Researcher: The target is thiamine-phosphate synthase from Bacteroidota, possibly one domain of it. The binder is a minibinder of 75 residues.
Target sequence: MKSLQGIYAVTDEVLTPKSTIVKQVEEALEAGAKVIQLRDKSSTDDELEPIAKSLQDLCDQKKATFFINDRVQLAKKIGADGVHVGFRDQTVKETREEVGEKMLIGVSCYGDIERAKQAVNDGADYVAFGAIYPSKTKPKADVVSKEIISKAKAELDVPICVIGGINRKNINEIVDFQPDLYALVSDIFESESIKKTVTELNKLISKSE
Starting design: MLSSRLRRQDAIRRMYRYLKASSDPRDQAKYAELNALHDELGDEGPPSDSDMQYLFGDGNQSDEARALYRDYLNA

Computed backbone of the complex, before any changes:
């Protein structure tokens, strides 16, 4: 029973190095993260494959949904639950042709509702909007209005993901817009306690709305 | 039928793919500058129209890259 809702923990090769990533993701899953993305911008597919398989096994055990970022061929090879693609990756149509009808496809749409509409029409299983908040390390990133969430929920028949600068201090500002997935990187994996942080995030998004 | 914004994004994607594969040093320099715009953690999305003008407006690229930039402008 795999879902596209809740806390979506996204890895980072600096914050989740190869030596600790499996334990870090296990802690997030134990605390109730529902979706995991393996995101690594520096390794080869061959280097990453053993980690990808380990994370896939953990996600299967915890009935969480597992995504590979960017790497369509790796996702296909290991039979991941899904693959996530952005602007510089294969198109939704190209990805679907490669991975078949069963694998989930998530698509970065930034602040562009028309891009999201086209992605859904082309077969995307969820669309992501961001960055919702600015990042200290990425001050050039355009900040996306939270109203795009409500517009997308009204106009699209797929789960809506939000990403970018989301943390325990600001996530309450998003809940009223009713996104389906809340993607976080550093607030989870840079925290002193991954388990405590994910537990707190789940409480914050679970308020009666 | 794609909107003008979606046609422009597709044209930028075609340029990106061409520049990545090109052996022309001018194209490789433009590819490096394009990547520097997106060299941060977290994907920044498509370049803006002003980024495209800054990067390709001087015409200092191969004939094929110029043709692709023209396609972008006409999208």
């Amino acid at each position: 029973m795999k879902s596209l809702q809740g806390i979506y923990a996204v890895t980072d090769e600096v914050l989740t190095p190869k030596s600790t990533i499996v334990k870090q993701v296990e802690e997030a899953l134990e605390a109730g993260a529902k979706v995991i993305q393996l995101r690594d911008k520096s390794s080869t597919d061959d280097e990453l494959e053993p980690i990808a398989k380990s994370l896939q096994d953990l996600c299967d055990q915890k009935k969480a949904t597992f995504f590979i970022n960017d790497r369509v061929q790796l996702a296909k090879k290991i039979g991941a639950d899904g693959v996530h693609v952005g602007f510089r990756d294969q198109t939704v149509k190209e990805t679907r042709e490669e991975v078949g009808e069963k694998m989930l496809i998530g698509v970065s749409c930034y602040g562009d509702i028309e891009r999201a509409k086209q992605a859904v029409n082309d077969g995307a299983d969820y669309v992501a909007f961001g960055a919702i908040y600015p990042s200290k390390t990425k001050p050039k990133a355009d900040v996306v209005s939270k109203e795009i969430i409500s517009k997308a929920k009204a106009e699209l028949d797929v789960p809506i993901c939000v990403i970018g600068g989301i943390n325990r201090k600001n996530i309450n500002e998003i809940v009223d817009f009713q996104p389906d997935l809340y993607a976080l990187v550093s607030d989870i994996f840079e925290s002193e306690s991954i388990k405590k942080t994910v537990t707190e995030l789940n409480k914050l998004i679970s308020k009666s709305e | 039928m794609l909107s003008s914004r979606l046609r422009r994004q597709d044209a930028i994607r075609r340029m990106y793919r061409y520049l990545k594969a090109s052996s022309d040093p001018r194209d490789q320099a433009k590819y490096a500058e394009l990547n520097a715009l997106h060299d941060e953690l977290g994907d920044e999305g498509p370049p803006s129209d002003s980024d495209m003008q800054y990067l390709f407006g001087d015409g200092n690229q191969s004939d094929e890259a110029r043709a692709l930039y023209r396609d972008y402008l006409n999208a």
How does the starting design sit?

Modeller: Everything here, structures and binding effects alike, is predicted by computer; nothing is measured. In the model, the binder's helix 1 lies along the target's 87–94 and 112–118 regions. Its R5 pairs with the target's D112, its R17 with the target's E94, and its I12 and R13 rest on the target's F87. Helix 2 brings N35 and H38 to the target's R88 and L41 to the target's K138. The loop after it lays E44 on the target's A141 and P46 against the target's F87 and Y110. A mutation is carried forward only when its round scores above the running best.

Researcher: Round 1 makes R5K, E40Y, L41Y and P46W together. What happens?

Modeller: It scores below the starting design. R5 had a salt bridge to the target's D112, and P46 had packed on F87 and Y110. None of the four new side chains is placed reliably, so the contacts cannot say which mutation costs most.

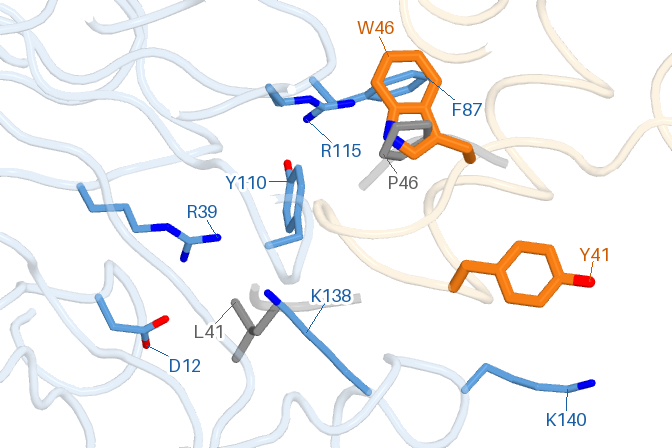
Close-up of P46W and L41Y, old side chains gray and new ones orange, with the target's F87, Y110, K138 and K140 among the residues in blue. Throughout, dashed lines are the polar contacts of just the one model drawn; only those that persist from model to model count as bonds in the text.

Researcher: Round 2 is L41Y alone, on helix 2.

Modeller: It scores level with the running best, so L41 stays. L41 packs on the target's K138, while Y41 shows no lasting contact. The binder's D43 also ends up near the target's D70 and D89, a like-charge pairing that probably doesn't help.

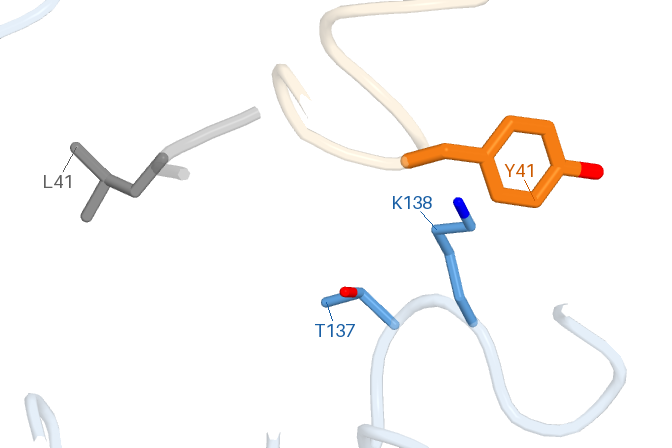
Close-up of L41Y, with the old binder laid onto the new pose and the target's T137 and K138 drawn.

Researcher: Round 3 pairs R17K in helix 1 with P46F in the loop.

Modeller: The pair is computed to be unfavorable. R17 had a salt bridge to the target's E94, and P46 its packing on F87 and Y110. Lysine keeps the positive charge and phenylalanine stays nonpolar, yet neither gets a dependable position, so the cause remains open.

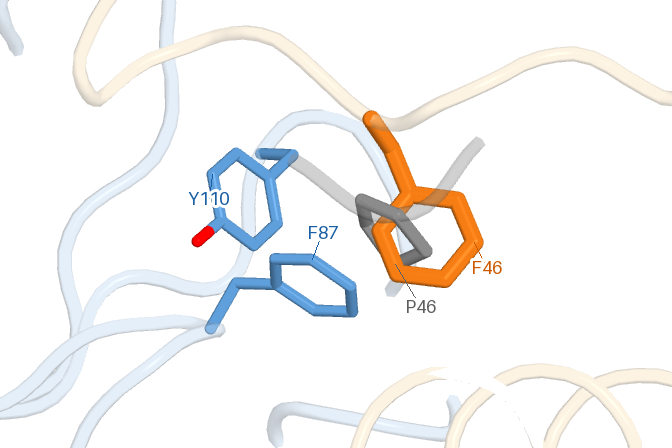
Close-up of P46F beside the target's F87 and Y110.

Researcher: Round 4 combines S3A, just before helix 1, with E40M in helix 2.

Modeller: Predicted affinity decreases. S3 hydrogen-bonds to the target's E114, which alanine's side chain cannot do; that may be part of the loss. E40 only grazes the target's T137 and K140, and M40's placement is uncertain.

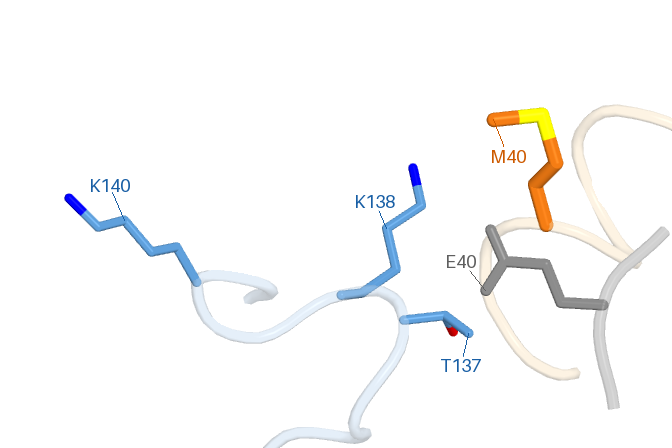
Close-up of E40M near the target's T137, K138 and K140.

Researcher: Round 5 has Y16V, L41R, E44Q and P46R.

Modeller: It scores below the running best. Y16 had packed on the target's R88, L41 on K138, E44 on A141 and P46 on F87 and Y110. One plausible factor is that L41R puts a positive charge where the target already has lysines, but four changes at once hide the individual effects.

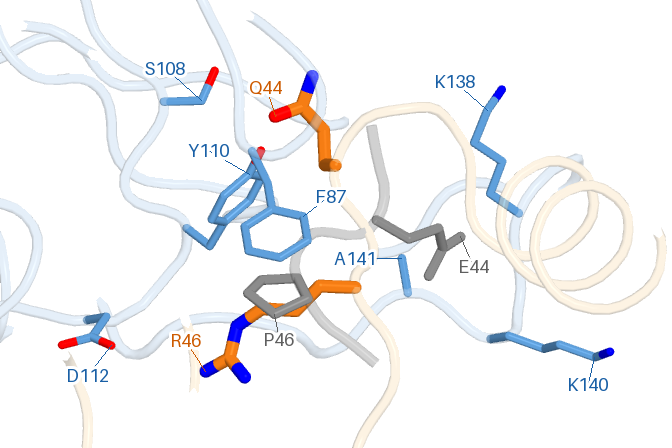
Close-up of E44Q and P46R, with the variant laid onto the earlier design's pose and the target's F87, Y110 and A141 among the residues drawn.

Researcher: Round 6 has L2F, Y16R, E40I and L41S.

Modeller: This one is computed to be unfavorable too. L2 had rested on the target's Q118 and Y16 on R88. Y16R would bring positive charge towards the positive R88, a likely handicap, though the model leaves all four replacements unsettled.

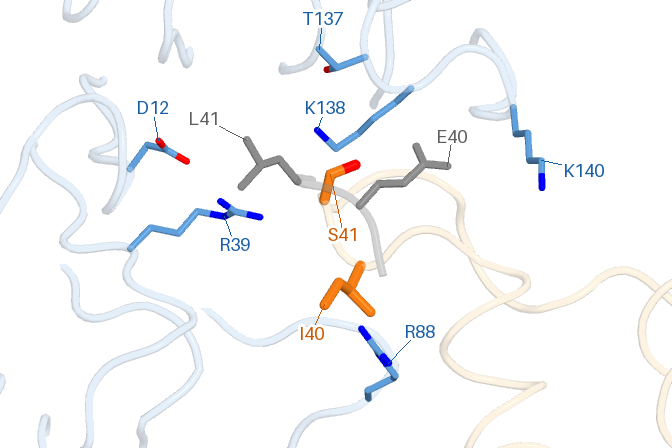
Close-up of E40I and L41S, with the variant laid onto the earlier design's pose and the target's R88, T137, K138 and K140 among the residues drawn.

Researcher: Round 7 makes Q9V and R17Y in helix 1, plus G42Y in the loop.

Modeller: Predicted affinity decreases. Q9 had a hydrogen bond to the target's D112 and R17 a salt bridge to E94. Valine and tyrosine carry no charge, and valine's side chain cannot hydrogen-bond, so lost polar pairing is a reasonable suspect. G42 had made only slight contact with K138.

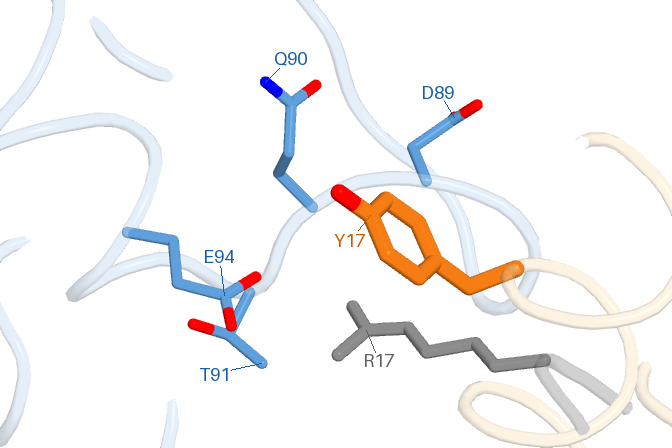
Close-up of R17Y, with the target's D89, Q90, T91 and E94 drawn.

Researcher: Round 8 makes R13K in helix 1, H38F in helix 2 and G45S in the loop.

Modeller: It scores above the running best, and all three are carried forward. K13 still hydrogen-bonds to the backbone of the target's F87, now reaches that of D89 too, and no longer sits close to the like-charged R115. F38 packs on F87 as well as R88, and S45 gains a hydrogen bond to the backbone of D142. Nearby, E40 and L41 now pack on the target's K140, and D43 pairs with R88, while L6 loses its contact with Q118. An added aromatic contact at F87 may help, but the three mutations aren't separated.

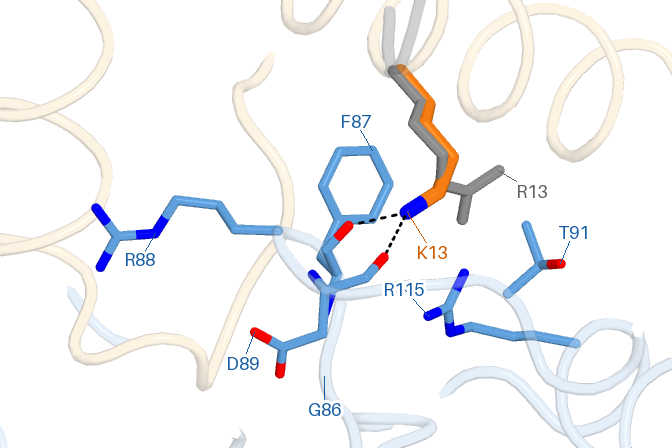
Close-up of R13K, with the target's F87, R88, D89, T91 and R115 among the residues drawn.

Researcher: Round 9 is R17Y alone, on that new background.

Modeller: It scores below the running best. R17 pairs with the target's E94; an uncharged tyrosine cannot, which probably accounts for the loss. Its own position is unclear.

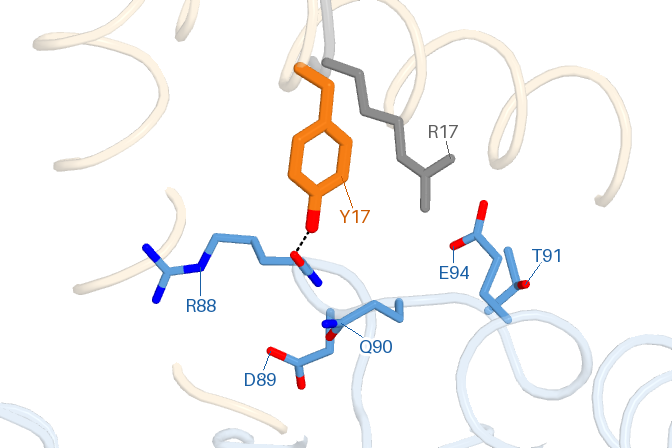
Close-up of R17Y, with the target's R88, D89, Q90, T91 and E94 drawn.

Researcher: Round 10 makes E40D, G42A, D43Y and E44T, all around the end of helix 2.

Modeller: The set is computed to be unfavorable. In the running best, E40 has a salt bridge to the target's K140, and D43 has salt bridges to K41 and R88. D43Y removes a negative charge among those positive residues, a likely cost, though its share can't be isolated.

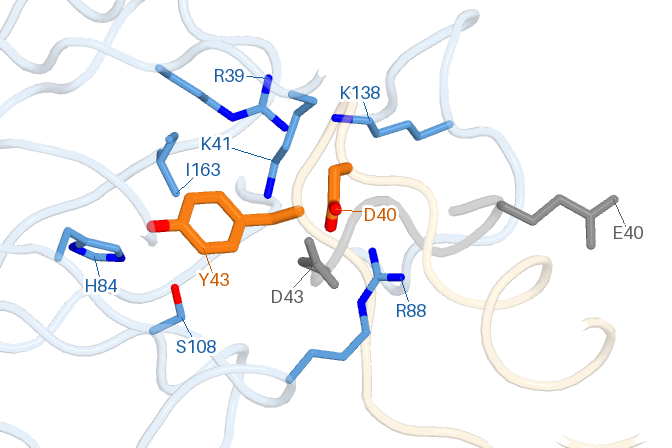
Close-up of D43Y and E40D, with the variant laid onto the earlier design's pose and the target's R39, K41, R88 and K138 among the residues drawn.

Researcher: Round 11 is K13E alone.

Modeller: Predicted affinity decreases sharply. K13 hydrogen-bonds to the backbone of the target's F87 and D89 and packs on F87 and T91. E13 reverses the charge, and repulsion from the acidic D89 is a likely reason. The model finds no dependable place for it.

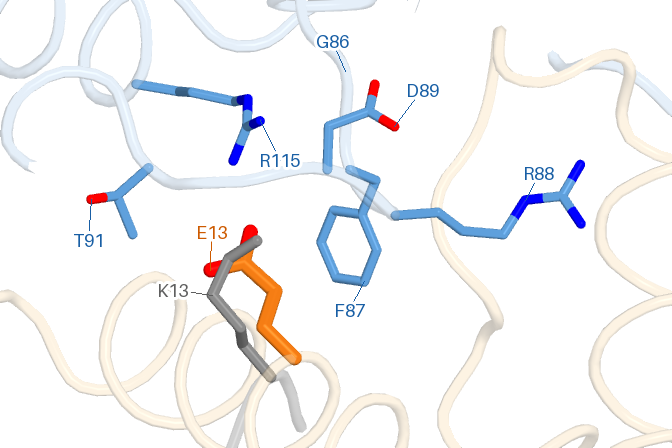
Close-up of K13E, with the target's G86, F87, R88, D89, T91 and R115 drawn.

Researcher: Round 12 is E40I alone.

Modeller: It scores below the running best. E40's salt bridge to the target's K140 disappears, and I40 merely brushes K138. Isoleucine has no charge to offer a lysine, which fits the drop.

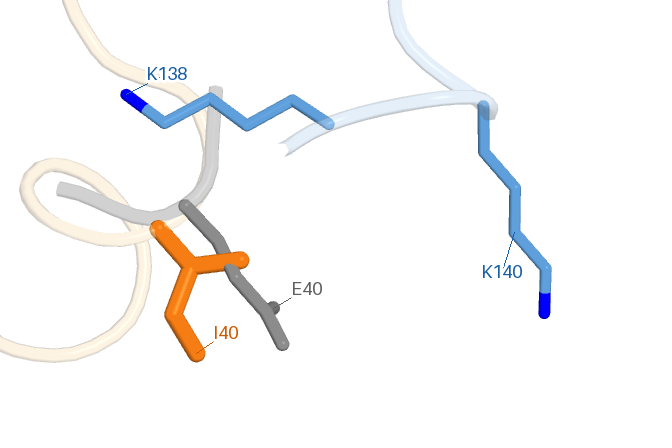
Close-up of E40I beside the target's K138 and K140.

Researcher: Round 13 makes L2I, L6F and D43N.

Modeller: The combination scores far below the running best. L6 had packed on the target's E114 and R115, and D43 had paired with K41 and R88. D43N gives up the negative charge, which may hurt, but L6F could matter as much.

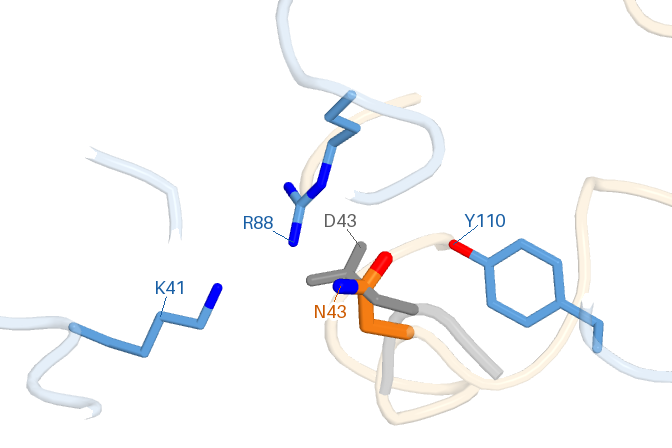
Close-up of D43N, with the target's K41, R88 and Y110 drawn.

Researcher: Round 14 makes Q9L, R17Y, E40Q and D43S.

Modeller: It is computed to be strongly unfavorable. R17, E40 and D43 all hold salt bridges, to the target's E94, K140, and K41 with R88, and Q9 hydrogen-bonds to D112 and R115. Every replacement is uncharged, so the combined loss of charge pairing is a natural explanation. R17Y already costs something by itself; the rest can't be divided up.

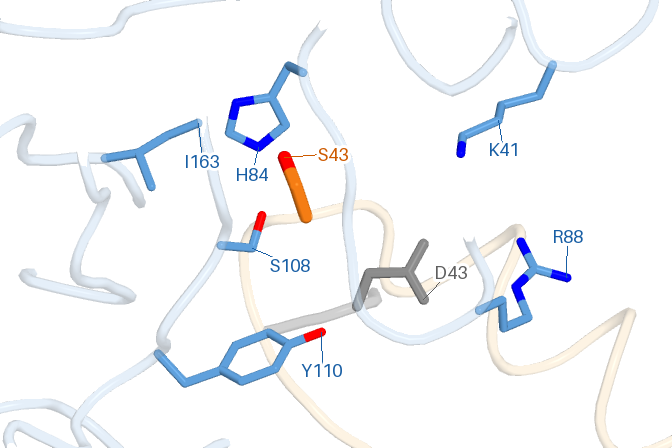
Close-up of D43S, with the target's K41, R88 and Y110 among the residues drawn.

Researcher: Round 15 is E44Q alone, in the loop.

Modeller: Predicted affinity is essentially unchanged, and E44 stays. Both side chains pack on the target's A141. They are similar in size, and E44 has no salt bridge to lose.

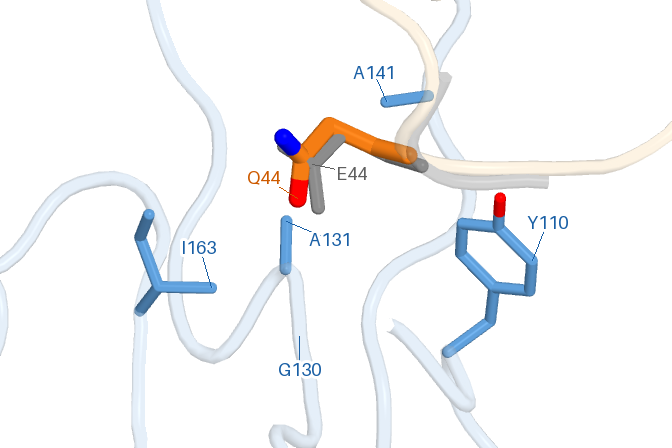
Close-up of E44Q, with the target's Y110, G130, A131, A141 and I163 drawn.

Researcher: Round 16 combines L41Y with P46L.

Modeller: It scores above the running best, so both are carried forward. Y41 keeps the packing on the target's K140. L46 packs on F87 and Y110, where P46 had been touching only Y110. Q9 loses contact with F87, and K13 with T91. The extra nonpolar contact from L46 may be what helps; L41Y was neutral alone, though on an earlier background.

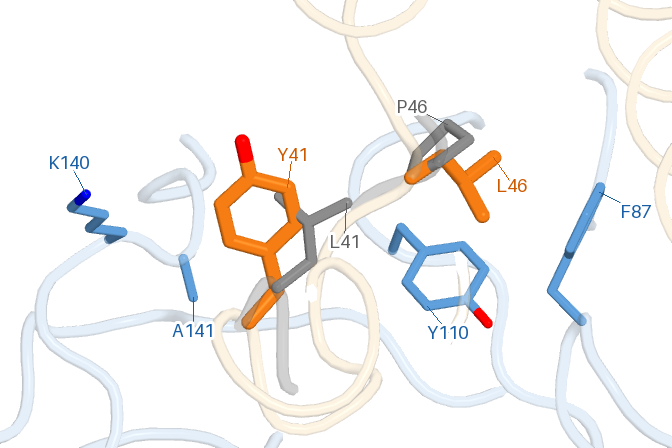
Close-up of L41Y and P46L, with the target's F87, Y110, K140 and A141 drawn.

Researcher: Round 17 is S48K alone, further along the loop.

Modeller: Predicted affinity increases, and K48 is carried forward. S48 had no lasting contact; K48 forms a salt bridge with the target's D142. Opposite charges meeting is the likely reason.

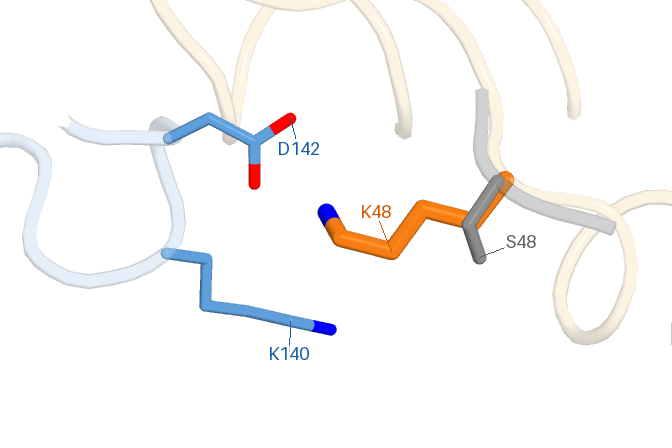
Close-up of S48K, with the target's K140 and D142 drawn.

Researcher: Round 18 makes I12L in helix 1, M52V and Y54A in helix 3, and Q61M in a loop.

Modeller: It scores far above the running best, and all four are carried forward. Yet the contacts don't explain such a large gain. L12 packs on the target's F87 just as I12 did, and the other three positions touch nothing steadily, before or after. Nearby, D43 swaps R88 for R39, E44 reaches G130 and S45 packs on A141.

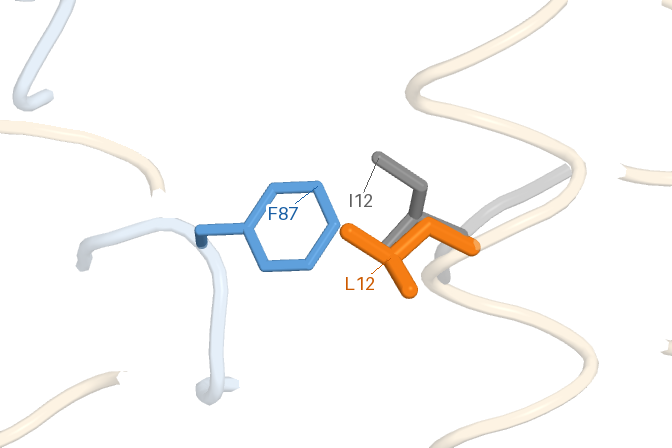
Close-up of I12L beside the target's F87.

Researcher: Which design is best overall?

Modeller: The round 18 design, which is computed to be far better than the start.
Final design: MLSSRLRRQDALKRMYRYLKASSDPRDQAKYAELNALFDEYGDESLPKDSDVQALFGDGNMSDEARALYRDYLNA

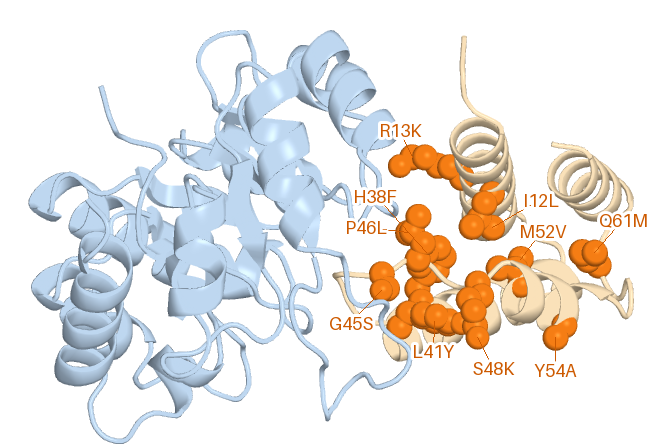
The whole final complex, target pale blue and binder pale orange, with the side chains that differ from the start as orange spheres.

Researcher: So what does this target want from a binder?

Modeller: The predictions favor matching its charges around a nonpolar center. That center is the target's F87 and Y110, served by L12, F38 and L46. Leucine at 46 arrives in a winning pair, while tryptophan, phenylalanine and arginine there appear only in losing groups.

Positive side chains suit helix 1. Position 17 favors arginine facing the target's E94, since tyrosine loses by itself; lysine is unresolved. Position 13 wants a positive charge, and glutamate is the clearest thing to avoid. R5 and Q9, near the target's D112, look worth keeping, but their replacements fail only in company.

Negative side chains suit the end of helix 2. E40 faces the target's K140, and isoleucine alone is worse there. D43 sits among R39 and K41, and its uncharged replacements all lose, though always alongside other mutations.

Some positions are forgiving: 41 takes leucine or tyrosine, and 44 takes glutamate or glutamine. Lysine at 48 helps by itself, although its pairing with D142 isn't among the final model's confident contacts. Finally, the big last gain comes with mutations mostly away from the interface, so contacts alone don't tell the whole story.